# Mutating a nanobody against a desulfoferrodoxin domain

The starting design is a 122-residue nanobody (VHH) modelled against a bacterial desulfoferrodoxin ferrous iron-binding domain-containing protein.

Starting nanobody: DVQLVESGGGSVQAGGSLRLSCAASGRSLSGFLMAWFRQAPGKEREFVVAIYWADRETSYADSVKGRFTISVDNAKDTVYLQMNSLKPEDTAVYYCAAVDNSYDSREPEKYWGLGTQVTVSS

Target: MDLFEGINRPVDPNNKTDLEKKHYPTIEVPASVKAWEPFDVRITVGKELTHPNEGAHFLQWVELYYNDVLISRVELTPAIYEMPVTMRVKLGKSCTLKALVRCNLHGIWEGTTELTVE

Computed backbone of the complex, before any changes:
Amino acid sequence: MDLFEGINRPVDPNNKTDLEKKHYPTIEVPASVKAWEPFDVRITVGKELTHPNEGAHFLQWVELYYNDVLISRVELTPAIYEMPVTMRVKLGKSCTLKALVRCNLHGIWEGTTELTVE
Amino acid sequence: DVQLVESGGGSVQAGGSLRLSCAASGRSLSGFLMAWFRQAPGKEREFVVAIYWADRETSYADSVKGRFTISVDNAKDTVYLQMNSLKPEDTAVYYCAAVDNSYDSREPEKYWGLGTQVTVSS
Repeated sequence: MDLFEGINRPVDPNNKTDLEKKHYPTIEVPASVKAWEPFDVRITVGKELTHPNEGAHFLQWVELYYNDVLISRVELTPAIYEMPVTMRVKLGKSCTLKALVRCNLHGIWEGTTELTVE
Repeated sequence: DVQLVESGGGSVQAGGSLRLSCAASGRSLSGFLMAWFRQAPGKEREFVVAIYWADRETSYADSVKGRFTISVDNAKDTVYLQMNSLKPEDTAVYYCAAVDNSYDSREPEKYWGLGTQVTVSS
């Protein structure tokens, strides 16, 4: 279990626990994008198993990174927010996109995907 | 600061039971993840079980599911590990551990106890 590393990730991405399913931020992008042409990044936390969204148990924020550089952060208001979080960005080179999400009870969780830039 | 003190270790025959305790002190545990790890001689320290203090959500290693149970006593700030159906391969030093998830940090503070020996003989 990676619970002690400060940033949590599924141990086996192909066989997640319920805790992992509720917190994993799935990143959806086009199969490829053209350099510096804007595109949408959709981030759904709890795509496989819905995360609670209430005053005592909720997601606090979502961040998006390229190669460890922060692109944007969205603060989430309990009960009012809804998934997915969509961010419009433009990038010049292929990279790893990383999303972080913080649960007020269960800490910070990471998901990644590869972006192909032509 | 948080201090973790384990107790309850000892020697037992295979098939037996032991209950470990981890007393925590220093401050409120409401944002904490509490865990047990173990280390057998010559092996890497391995995860056994964790519990989130706030909602009691648990996670168990496959090797101990159905045999070990983690619980908390909120009034005593104590975490317990009930170990049943013990096997010789459970022989290890058991460490209580904690992660402070109270703050928005990428590197939350971590705390370790000094460990308690569990020996399971055939």

Residues are numbered sequentially along each chain, without an antibody scheme. The nanobody surrounds the target's helical Phe4 with Ala35 from CDR1, Phe37 from the framework, and Ala97, Val99 and Lys110 from CDR3. The middle of CDR3 lies against the target's strands, where binder Asp104 forms a salt bridge with target Arg73, and binder Arg106 with target Glu63. CDR2 meets target Leu19, Leu105 and His106.

Every structure here is a prediction, and every verdict on binding is computed from those modelled interfaces rather than measured. Each mutant is made from, and compared with, the best design so far, called the template.

## Leucine in place of Asn101

What happens when this CDR3 position trades an amide for a hydrocarbon?

Prediction: The effect is positive, and the mutant becomes the template.

The backbone hydrogen bond to target Arg102 survives, and leucine adds packing against target His106. Elsewhere, binder Ala54 gains contact with target Leu105, while binder Lys110 stops packing against target Glu5. A nonpolar side chain resting on the histidine ring plausibly explains the gain.

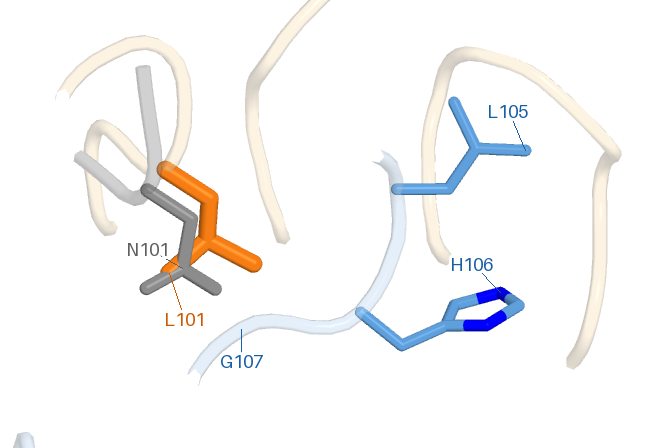
Leucine (orange) in place of Asn101 (gray), with target Leu105, His106 and Gly107 in blue. In every panel, a dashed line is a polar contact in that particular model; the text follows the consensus of the predictions, so the two can differ.

## Threonine in place of Ser102

Does an extra methyl group matter at the next CDR3 position?

Prediction: The effect is about neutral, so the template stays.

Serine only grazes target Arg102, and threonine does the same. The methyl apparently finds little to engage.

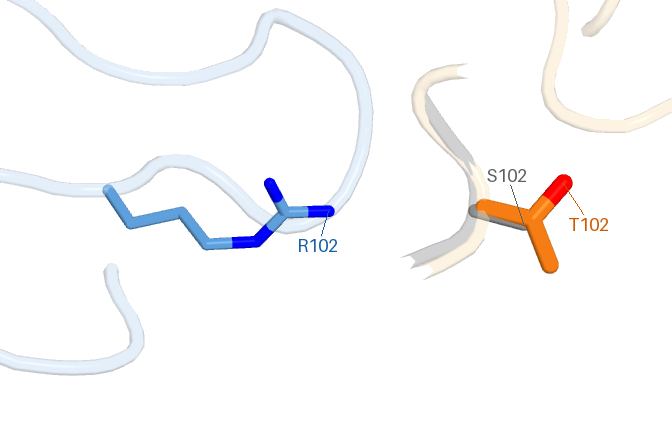
Threonine in place of Ser102, with target Arg102.

## Tyrosine in place of Pro108

How does CDR3 respond to an aromatic ring here?

Prediction: The effect is strongly negative.

Proline rests against Gly6 in a target loop, whereas the tyrosine mutant cannot be placed reliably on the target. Glycine allows a close approach, which may suit a compact ring better than a bulky one. Proline may also hold CDR3 in shape.

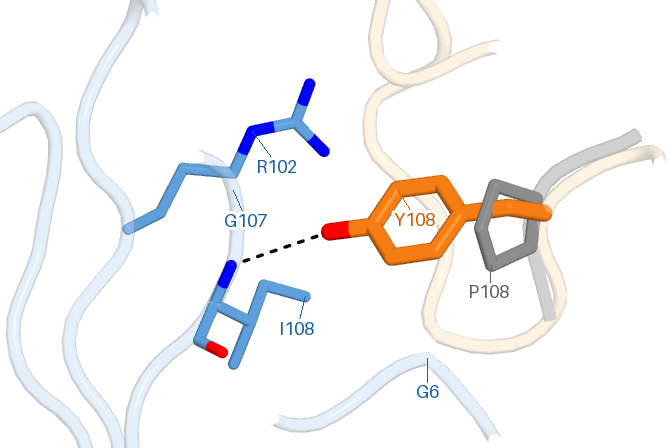
Tyrosine in place of Pro108, with target Gly6, Arg102, Gly107 and Ile108.

## Glycine in place of Asp55

What follows from removing this CDR2 side chain?

Prediction: A large negative effect follows.

Aspartate packs against target Leu105 and hydrogen-bonds to target His106. With glycine, the binding arrangement becomes uncertain. Losing the carboxylate, a good hydrogen-bond acceptor, is a likely cause, and added loop flexibility could contribute.

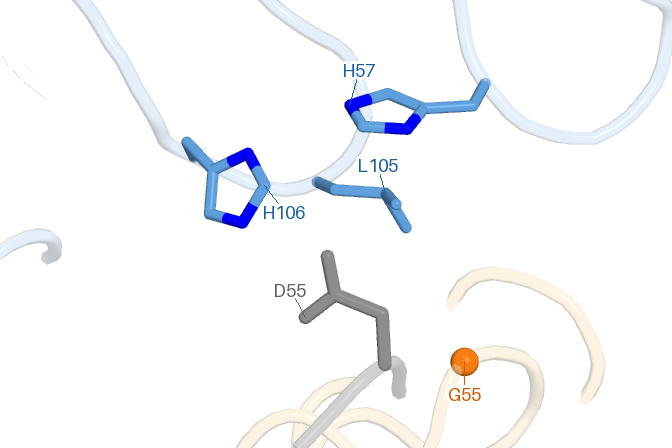
Glycine in place of Asp55, with target His57, Leu105 and His106.

## Threonine in place of Pro108

How does a residue closer to proline's size fare?

Prediction: This mutation also has a strongly negative effect.

Proline's fit against target Gly6 again gives way to an unreliable model. Since both a small and a large replacement do badly, bulk alone is an unlikely explanation. Proline's restraint on the CDR3 backbone fits both results.

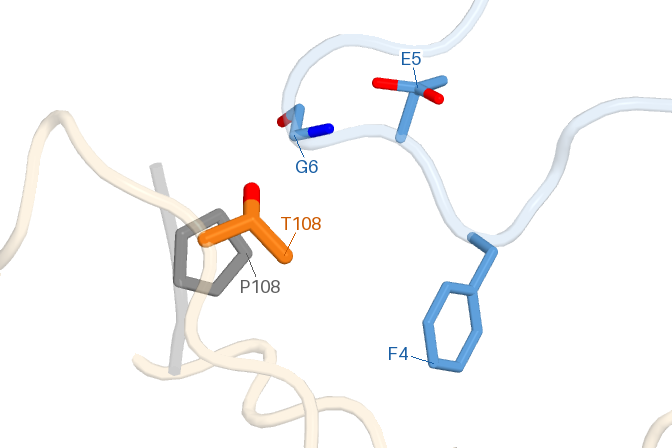
Threonine in place of Pro108, overlaid on the template's pose, with target Phe4, Glu5 and Gly6.

## Threonine in place of Ser105

What does branching do at this CDR3 serine?

Prediction: It makes essentially no difference, and the template keeps serine.

Serine brushes target Gly6, Arg102 and Ile108, and threonine brushes the latter two. Such marginal contacts seem to contribute little.

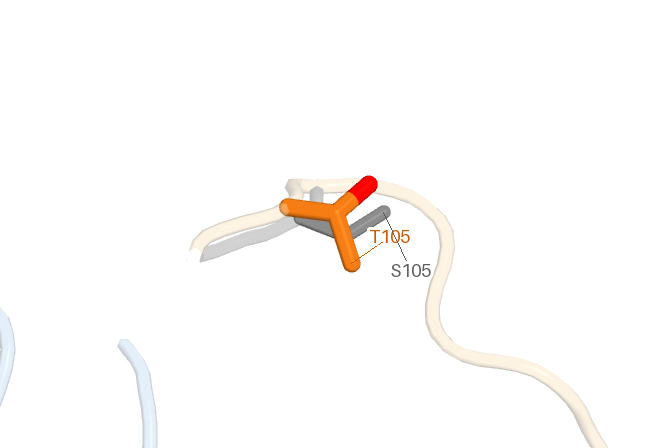
Threonine in place of Ser105, with no target residue close enough to draw.

## Alanine in place of Val99

What if this CDR3 side chain shrinks to a methyl group?

Prediction: The mutation has a positive effect, giving a new template with both Leu101 and Ala99.

Valine and alanine both pack against target Phe4, so the contacts alone do not explain the gain. Alanine may let the ring settle more comfortably while still offering it a nonpolar surface.

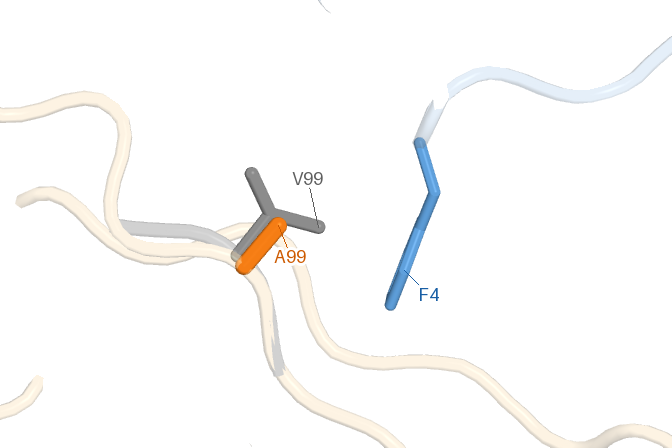
Alanine in place of Val99, with target Phe4.

## Isoleucine in place of Ala99

And if the same position grows larger than the original valine?

Prediction: The effect is negative by a wide margin.

Alanine sits against target Phe4, but isoleucine yields no trustworthy complex. Alanine beats both branched residues, suggesting that space beside the ring matters more than extra hydrophobic surface.

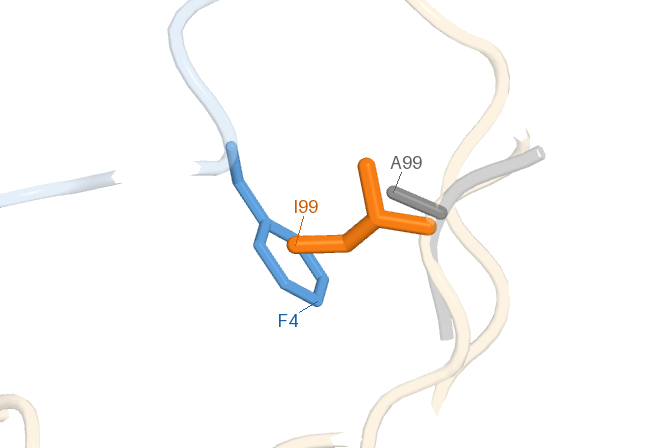
Isoleucine in place of Ala99, overlaid on the template's pose, with target Phe4.

## Leucine in place of Tyr52

How does an aliphatic side chain compare with this CDR2 aromatic?

Prediction: Its effect is strongly negative.

Tyrosine packs against both Leu19, in a target helix, and His106, in a target loop. The leucine mutant's placement is uncertain. Leucine is hydrophobic, but may lack the reach and flat face needed to span those partners.

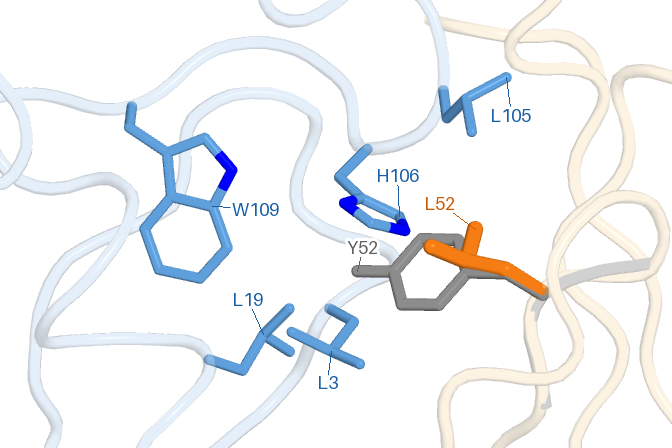
Leucine in place of Tyr52, overlaid on the template's pose, with target Leu3, Leu19, Leu105, His106 and Trp109.

## Valine in place of Ala97

What does a larger side chain do at the base of CDR3?

Prediction: The effect is negative, and alanine stays.

Both residues pack against target Phe4, so no lost contact accounts for the drop. As at binder position 99, a branched side chain may crowd the ring.

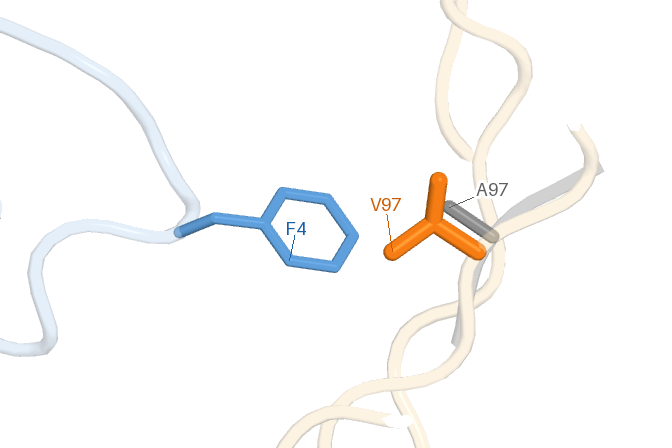
Valine in place of Ala97, with target Phe4.

## Leucine in place of Lys110

What happens when this charged CDR3 residue becomes nonpolar?

Prediction: The result is a large negative effect.

Lysine packs against target Phe4 and hydrogen-bonds to its backbone, a double role suited to a long chain tipped with an amine. Leucine's side chain cannot hydrogen-bond, which may be why the mutant has no dependable placement.

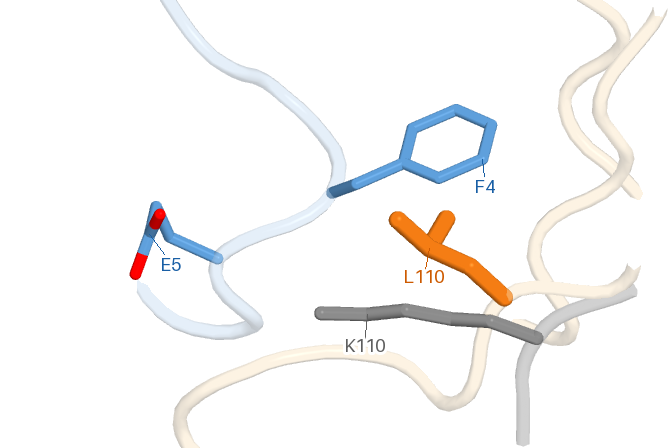
Leucine in place of Lys110, overlaid on the template's pose, with target Phe4 and Glu5.

## Alanine in place of Glu57

Does trimming this acidic CDR2 residue change anything?

Prediction: Yes, the effect is strongly negative.

Glutamate only skims target Leu19 and His106, yet with alanine the complex cannot be modelled with confidence. The contacts do not explain this. Glutamate might support CDR2's shape or the local charge balance.

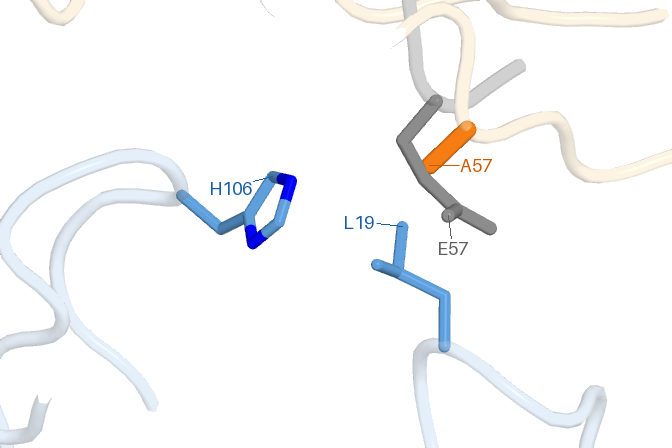
Alanine in place of Glu57, with target Leu19 and His106.

## Glycine in place of Tyr52

What if this CDR2 position has no side chain at all?

Prediction: The mutation has a sharply negative effect.

Glycine offers nothing to replace tyrosine's packing against target Leu19 and His106, and no convincing arrangement emerges. Together with the leucine mutant, this points to a role for the ring.

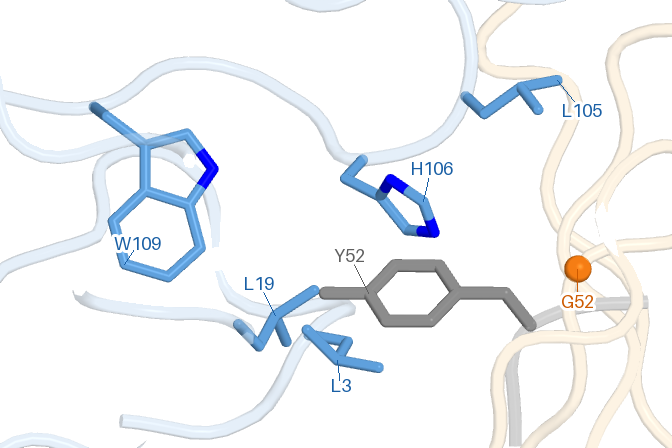
Glycine in place of Tyr52, with target Leu3, Leu19, Leu105, His106 and Trp109.

## Serine in place of Ala98

How is a hydroxyl received near the start of CDR3?

Prediction: The effect is roughly neutral, leaving the template unchanged.

Either residue makes only glancing contact with target Phe4. This side chain probably points away from the ring, unlike those of its two neighbours.

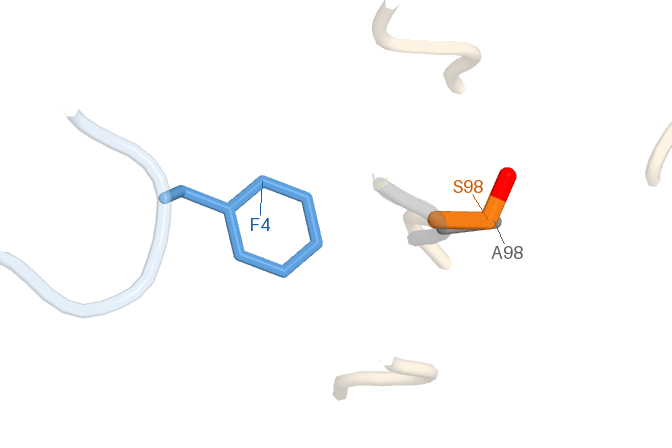
Serine in place of Ala98, with target Phe4.

## Phenylalanine in place of Leu33

What does an aromatic ring do at this CDR1 position?

Prediction: It has a strongly negative effect.

Phenylalanine packs against target Leu3 and Phe4, as the template's leucine does. Elsewhere, binder Leu101 regains packing against target His106, which the current template lacks, while binder Arg106 loses its hydrogen bond to target Tyr65. The bulkier side chain may shift the nanobody enough to disturb that polar contact.

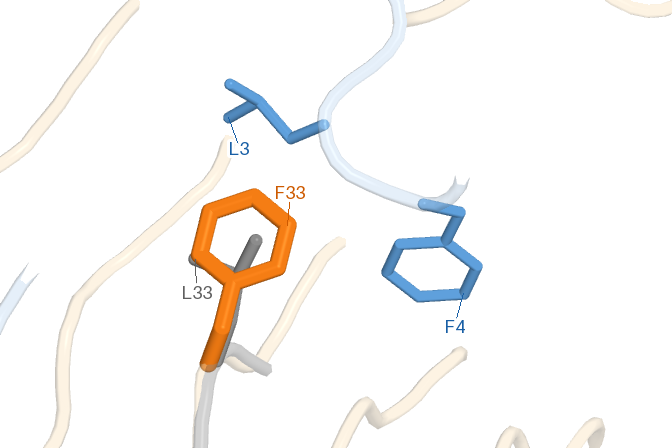
Phenylalanine in place of Leu33, with target Leu3 and Phe4.

## Tyrosine in place of Lys110

How does a ring bearing a hydroxyl compare with this CDR3 lysine?

Prediction: The effect is negative, and large.

Lysine's packing and hydrogen bond at target Phe4 give way to an uncertain complex. Tyrosine can donate a hydrogen bond, but is rigid and uncharged. Taken with the leucine result, this suggests that lysine's flexible reach or charge matters.

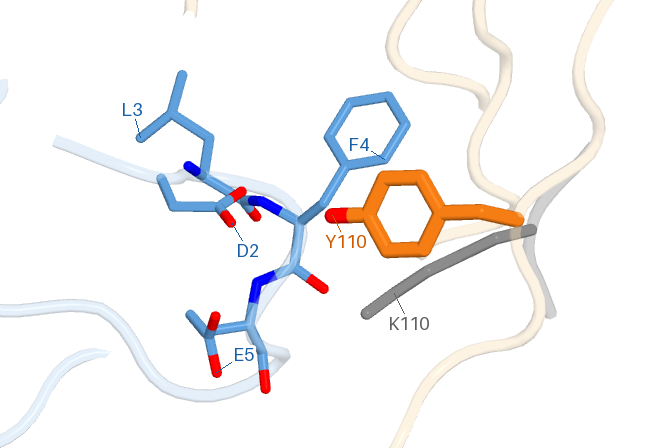
Tyrosine in place of Lys110, overlaid on the template's pose, with target Asp2, Leu3, Phe4 and Glu5.

## Asparagine in place of Tyr52

What comes of a small polar amide at this CDR2 position?

Prediction: A strongly negative effect results.

Asparagine keeps the packing against target His106 and adds a hydrogen bond to the backbone of target Leu105, while binder Leu101 also picks up target His106. However, the packing against target Leu19 is gone. All three replacements fit the idea that a large ring spanning both partners is worth more than a new polar contact.

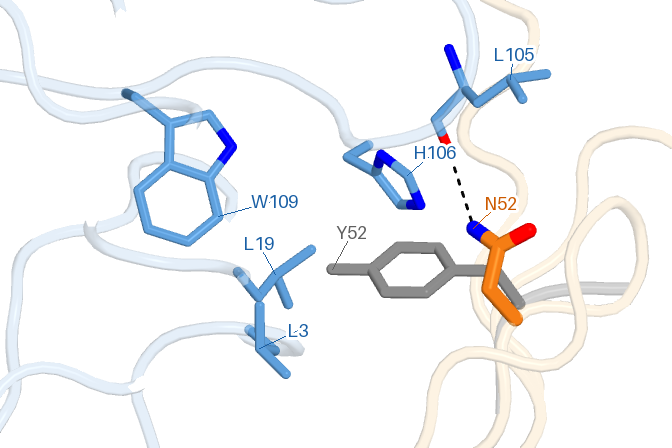
Asparagine in place of Tyr52, with target Leu3, Leu19, Leu105, His106 and Trp109.

## The final design: leucine in place of Asn101, alanine in place of Val99

The best design carries these two mutations. Their combined predicted effect is strongly positive relative to the start, although confidence in the modelled interface is only moderate.

Final nanobody: DVQLVESGGGSVQAGGSLRLSCAASGRSLSGFLMAWFRQAPGKEREFVVAIYWADRETSYADSVKGRFTISVDNAKDTVYLQMNSLKPEDTAVYYCAAADLSYDSREPEKYWGLGTQVTVSS

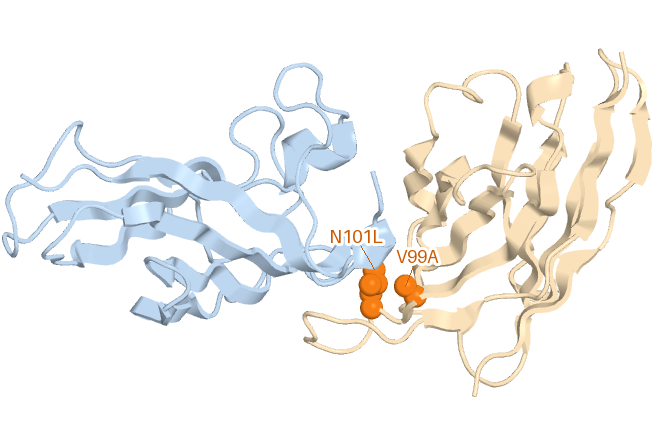
The whole final complex, with the target pale blue, the nanobody pale orange, and its Leu101 and Ala99 side chains as orange spheres.

## What this target wants from a binder

The predictions favor a nonpolar pocket with room for target Phe4. Binder Leu33, Ala35, Phe37, Ala97 and Ala99 line it, and Lys110 adds packing and a hydrogen bond to the target backbone. Extra bulk at binder positions 33, 97 and 99 is disfavored, as is leucine or tyrosine at 110.

Around target Leu19, Leu105 and His106, they favor the binder's aromatic Tyr52 and acidic Asp55 and Glu57. Leucine is preferred to asparagine at binder position 101, though its packing against target His106 does not persist in the final model.

Along the target's strands, the backbone hydrogen bonds of binder Leu101 and Tyr103 and the salt bridges of Asp104 and Arg106 remain, although the last three residues are untested by mutation. Small, conservative changes at binder positions 98, 102 and 105 make little difference. The predictions argue against replacing the binder's rigid Pro108, shrinking its Tyr52, or assuming that a residue with as little contact as its Glu57 is free to change.